A nanobody against a Bacillota DNA-(apurinic or apyrimidinic site) lyase

The starting design was a nanobody that lay across strands and loops of its target, a DNA-(apurinic or apyrimidinic site) lyase from Bacillota, touching it with all three CDR loops and part of the framework. All structures and binding effects described here were computed, and none was measured in a laboratory.

Target sequence: MKVDFVDGNIIVTDVECFSLALSLDCGQAFRWRQNAGVWRGVVKDKELFVSQEKEKLIFYNLKKDDLPFWIKYFDLERDYRGILDTLMCDESLNTACREYYGIRILRQEPWEALCSFIISSNNNIPRIKGIIERLCRLFGNRISEEAWAFPTVKQLSHLSPEDLAPIRAGFRSKYIVDAVQKINKEEVSLERIKGLAYEDAKLELMKIKGVGEKVADCALLYGFNYLETFPKDVWVKRVLSELYPEGLPECVNGYKGIAQQYLFHWRRNRTN

Starting nanobody: EVQLVESGGGLVQAGGSLRLSCVASGIDIRRSLMAWYRQPPGNERDWVATIAGGITQYADSVKGRFTVSRDNAKNTLYLQMNSLEPEDTATYYCWDLLRKIWGQGTLVTVSS

Structure prediction before any mutation:
Amino acid sequence: MKVDFVDGNIIVTDVECFSLALSLDCGQAFRWRQNAGVWRGVVKDKELFVSQEKEKLIFYNLKKDDLPFWIKYFDLERDYRGILDTLMCDESLNTACREYYGIRILRQEPWEALCSFIISSNNNIPRIKGIIERLCRLFGNRISEEAWAFPTVKQLSHLSPEDLAPIRAGFRSKYIVDAVQKINKEEVSLERIKGLAYEDAKLELMKIKGVGEKVADCALLYGFNYLETFPKDVWVKRVLSELYPEGLPECVNGYKGIAQQYLFHWRRNRTN
Amino acid sequence: EVQLVESGGGLVQAGGSLRLSCVASGIDIRRSLMAWYRQPPGNERDWVATIAGGITQYADSVKGRFTVSRDNAKNTLYLQMNSLEPEDTATYYCWDLLRKIWGQGTLVTVSS
């Protein structure tokens, strides 16, 4: 990758095996929108305007010191070409990886990922995006005229489920409050999870009401970069029953989360 | 405080050329995300082109015929429109993507 600074913009060239559009619109993140050829999103307290033209990423009005944050967020330094070549040993994965070439697992903030996937329970993407937008507008810090940071655990620490009624999350409000309380009391520690083996990290997250195996696995995959994690939703379960009744092929070992993202997106975009 | 004023619209024959201007005040267009949109009669606004820091993008319908540019000294955005067709008839707006501010628009009519 080469980096150039032009009129307050940062241009990153020679970006291989990455699609901005596919990575931002494959069901892993809920705070990105495209308008006028430009993607806009907020991660933590940072607003970004970004576009892609082939192997060139354009970061608009981005300070040099903030670039490392986004290089990490988009996981641009990982050898995805080598990983996908390994996954393509399997015929079905080869098809999914070629069709959706360039999806990367985003390195999301732990709390934001956990909270977002609690909200995702028994829900659809447009409703998830609406709930998260209202949560951020009502309880997050305003960072620009039309952007709000994701509210921190501390900012939510004194709220009851009833205080969350305006975000219209329904039964999920009590699970958000339970997560906030357990993290604030250190019964669940997001920092400790970073150092735990997968099984122990999963058990820690599942202490939270409403956090079952699927939500815990999503949080670990997207918020903690546990790439061996394999979240199972209805689409992934269909793929397993249709294509892998004897189990996943050995070539996915170490990268089950990446394999899952390609299979999920591929199956979800097919008829029947 | 922020204002965008388009000019240069008018009546032009098919195959002709026209250059639109958008004068900005209250912002520095050099560091802004600027776009041109157009609204054909009775229709929604359609994206035409985007410019930021010398990087340009175009809608497929105008690629190769239209060029967006800027003059930093005059804080002015331009849209050079060549090989105009009757379907290019629209009110053309400049747009500040970051601040979500529209100009007043300038009418372009392309006659056959």

Residues are numbered sequentially along each chain, without an antibody scheme. The nanobody's L33, I55, L97 and L98 rested on a largely hydrophobic surface formed by target I11, V38, F49, I58 and Y60, while framework Y37 and W47 met target A36. Each step mutated the best design so far, called the incumbent.

When T50H+Q57K was introduced into CDR2, predicted binding declined. T50 had hydrogen-bonded to the backbone of target A36, and Q57 to target S51. The variant had no reliable pose, so its contacts could not explain the loss.

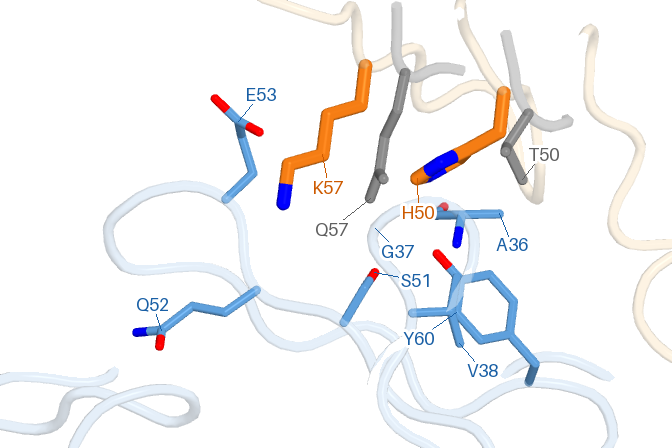
Close-up of T50H+Q57K near target A36, S51 and E53, with old side chains gray, new ones orange and target residues blue. Dashes in these pictures mark polar contacts in a single prediction; some don't hold up in repeat predictions, and the text doesn't count them.

Once A52S+G54S was made in CDR2, the modelled interaction was greatly strengthened, and the variant became the incumbent. S52 kept alanine's packing against target Y60 and added a hydrogen bond to target N9, while S54 brushed target V6 and D7, where glycine had made no steady contact. Small hydroxyl groups seemed to suit this polar edge, although the two contributions could not be separated.

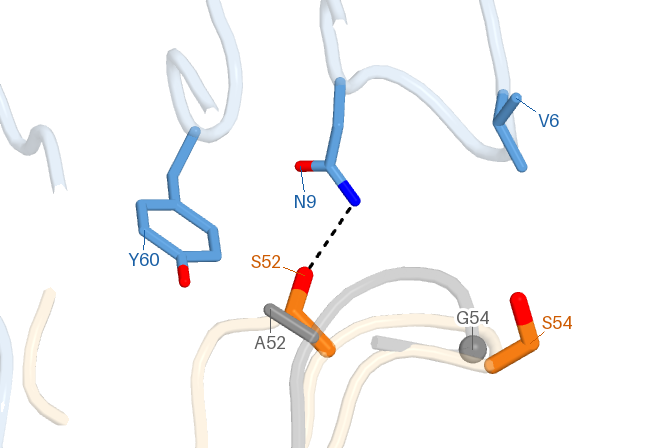
Close-up of A52S+G54S with target V6, N9 and Y60.

With R31N+Q57R, predicted binding held steady and the incumbent stayed. CDR1 position 31 only grazed target N61 before and after. R57 gave up glutamine's hydrogen bond to target Y60 for one to the backbone of target G37 and a salt bridge with target E53, perhaps an even trade.

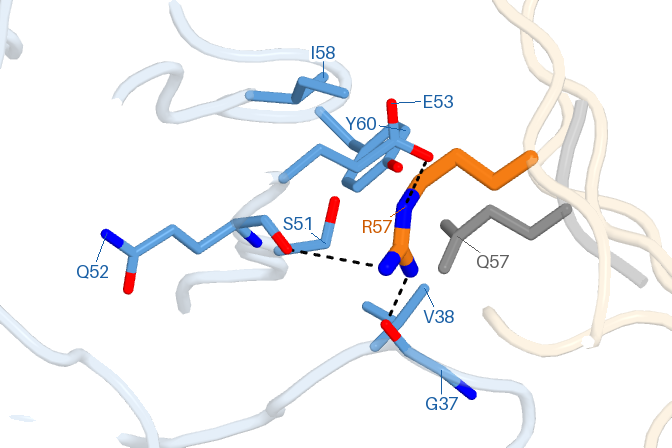
Close-up of Q57R with target G37, S51, E53 and Y60.

When I55V+L98Q was introduced, predicted binding improved, and both mutations were carried forward. The shorter V55 kept contact with target I58 but exchanged target I11 for V6 and N9, suggesting a better fit beside the serines. In CDR3, Q98 still lay against target F49 but lost leucine's contact with target N61.

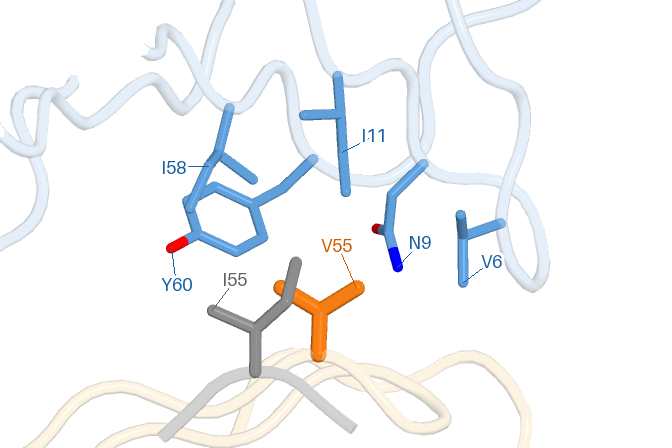
Close-up of I55V with target V6, N9, I11 and I58.

Once Q57Y+K100M was made, the modelled interaction was undermined. Y57 spread over target S51, Q52, E53 and I58 and bonded to the Q52 backbone, but glutamine's hydrogen bonds to target S51 and Y60 were gone. In CDR3, M100 leaned on target E146 as lysine had. The broader packing apparently did not repay the polar interactions lost.

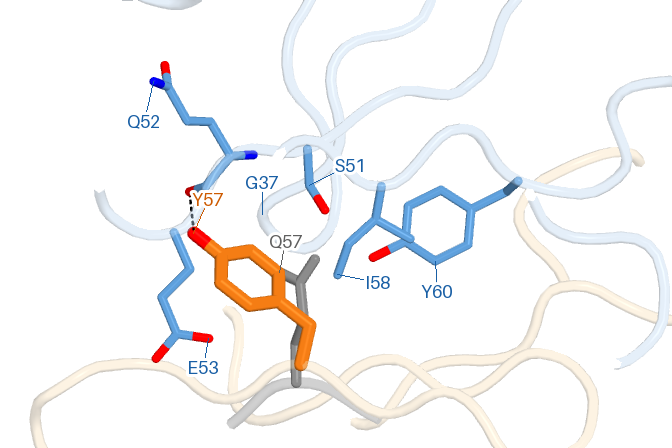
Close-up of Q57Y with target S51, Q52, E53 and I58.

When Q57K+K100E was introduced, predicted binding improved, giving a new incumbent. K57 traded glutamine's hydrogen bonds for packing on target G37 and S51 and a salt bridge with target E53. E100 remained near the like-charged target E146 but formed salt bridges with target R33 and R40, and the backbones of nanobody L97 and Q98 also bonded to R40. Matching charges probably drove the gain. That lysine was tolerated here cast suspicion on T50H in the earlier pairing.

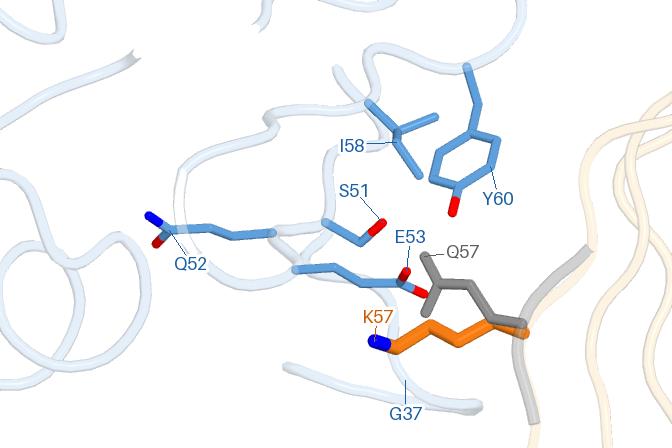
Close-up of Q57K with target G37, S51 and E53.

Once Q98Y+E100Q was made, the modelled interaction weakened. Y98 packed against target F49 and gained a hydrogen bond to target N61, but neutral Q100 formed neither salt bridge, and the backbone bonds from positions 97 and 98 to target R40 disappeared. Losing this network around the arginines was the likely cost.

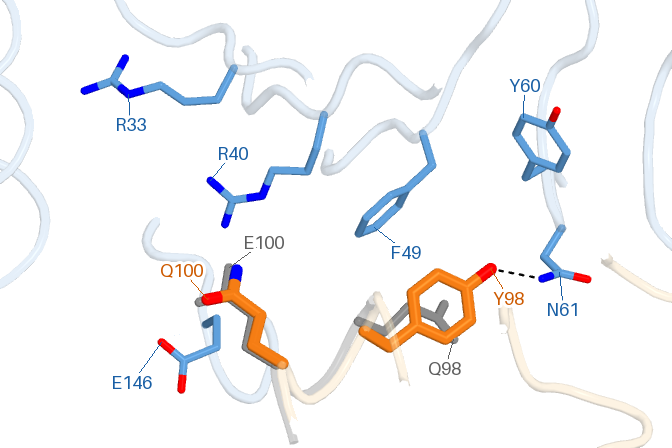
Close-up of Q98Y+E100Q with target R33, R40, F49 and N61.

With S52T+W95V, predicted binding fell sharply. S52 had bonded to target N9 through both side chain and backbone, and W95 in CDR3 had covered target N35 and A36. No dependable pose emerged. Threonine's extra methyl might have crowded its site, or valine might have left a gap.

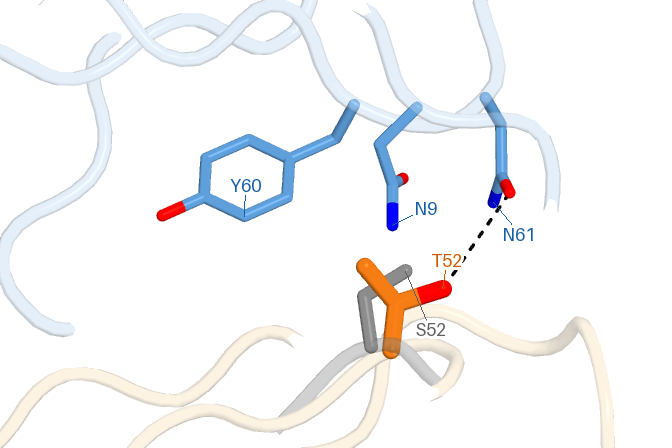
Close-up of S52T with target N9, Y60 and N61.

Once L33V+V55T was made, the modelled interaction was severely undermined. In CDR1, the shorter V33 reached target Y60 but no longer F49. T55, similar in size to valine but polar, kept target I58 and lost V6 and N9. Both mutations thinned the nonpolar packing, which plausibly explained the decline.

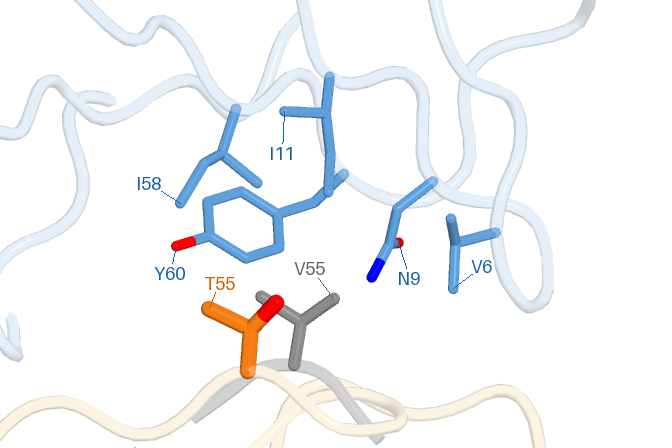
Close-up of V55T with target V6, N9 and I58.

When S54G+Q98L restored two starting residues, predicted binding declined steeply. In the incumbent, S54 hydrogen-bonded to target D7 through side chain and backbone, whereas glycine hardly met it. L98 kept contact with target F49, but positions 97 and 98 lost their backbone bonds to target R40. Two polar anchors had thus gone together, and either loss could have dominated.

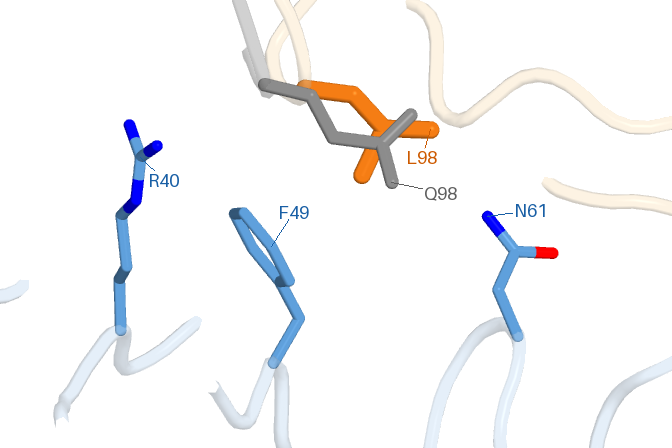
Close-up of Q98L with target R40, F49 and N61.

Once K57R+L97F was made, the modelled interaction was preserved, and the incumbent was retained. R57 kept the salt bridge with target E53. F97 kept target V38 and the backbone bond to target R40, exchanging A36 for N35 and F49, while framework Y37 and W47 lost their bonds to the target A36 backbone. The larger residues seemed to rearrange contacts without net benefit.

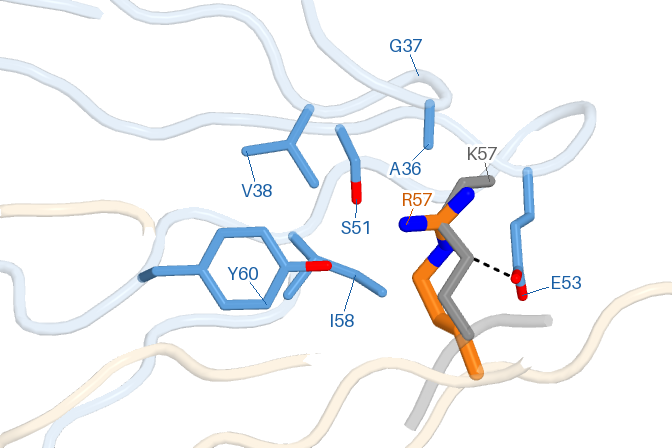
Close-up of K57R with target S51, E53 and I58.

When G53Y+E100G was introduced, predicted binding dropped greatly. In CDR2, Y53 packed on target D7 and G8, where glycine had scarcely made contact, but its neighbors suffered: S54 lost its backbone bond to D7, and V55 left target V6 and N9. G100 lost both salt bridges and all steady contact. A displaced loop and a missing charge were both plausible causes.

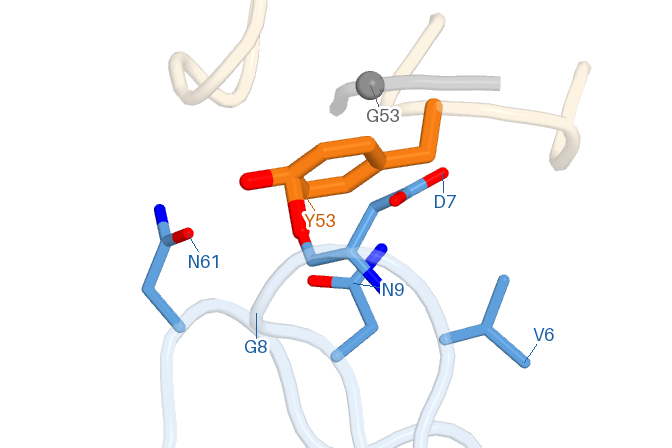
Close-up of G53Y with target V6, D7, G8 and N9.

Once L33H+T56I was made, the modelled interaction was much weakened, leaving no trustworthy pose. L33 had packed on target F49 and Y60, whereas T56 in CDR2 had only skimmed target E53. A polar histidine against the aromatic pair was the likelier culprit, though this was not tested alone.

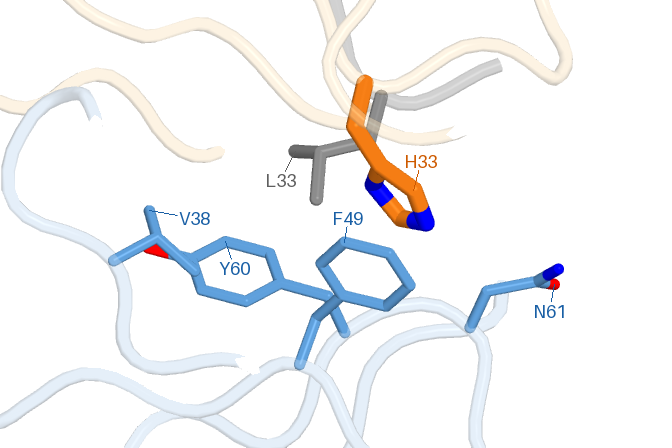
Close-up of L33H with target V38, F49 and Y60.

With G53P+W95M, predicted binding declined sharply, and again no pose was reliable. G53 had lain lightly against target D7, and W95 on target N35 and A36. Proline might have constrained CDR2, while methionine lacked tryptophan's broad, flat surface.

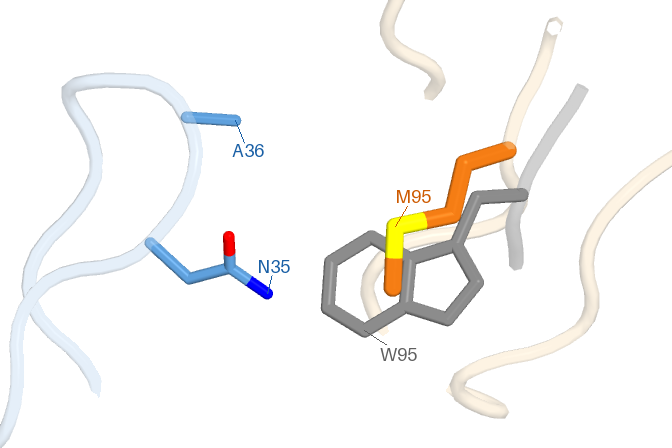
Close-up of W95M with target N35 and A36.

The best design overall carried A52S+G54S+I55V+Q57K+L98Q+K100E. It had a confidently modelled interface and was predicted to bind far better than the start.

Final nanobody: EVQLVESGGGLVQAGGSLRLSCVASGIDIRRSLMAWYRQPPGNERDWVATISGSVTKYADSVKGRFTVSRDNAKNTLYLQMNSLEPEDTATYYCWDLQREIWGQGTLVTVSS

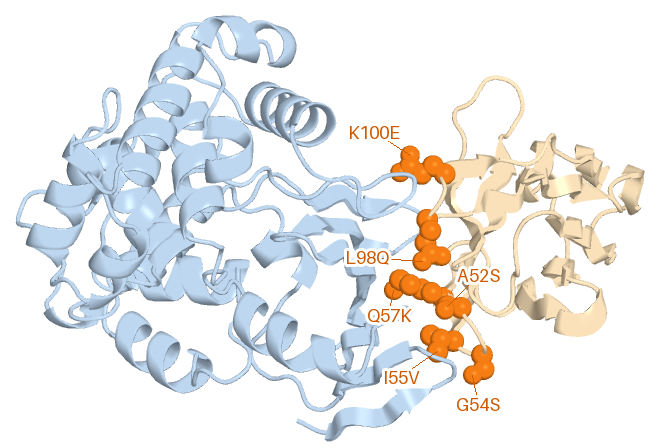
The whole final complex, with the target pale blue, the nanobody pale orange and side chains that differ from the start as orange spheres.

Since mutations always came in pairs, individual preferences remained inferences. In CDR2, the predictions favored serines at 52 and 54 to bond with target N9 and D7, a compact nonpolar valine at 55, and lysine or arginine at 57 facing target E53. In CDR3, they favored glutamate at 100 for target R33 and R40, with glutamine at 98 and leucine or phenylalanine at 97 presenting their backbones to R40. They also favored keeping L33 against target F49 and Y60, and Y37, W47, T50 and W95 around target A36.

The changes to avoid were those found in designs predicted to bind worse: a shorter or polar residue at 33, histidine at 50, threonine at 52 or 55, tyrosine or proline at 53, glycine at 54, tyrosine at 57, a smaller residue at 95, leucine or tyrosine at 98, and an uncharged residue at 100.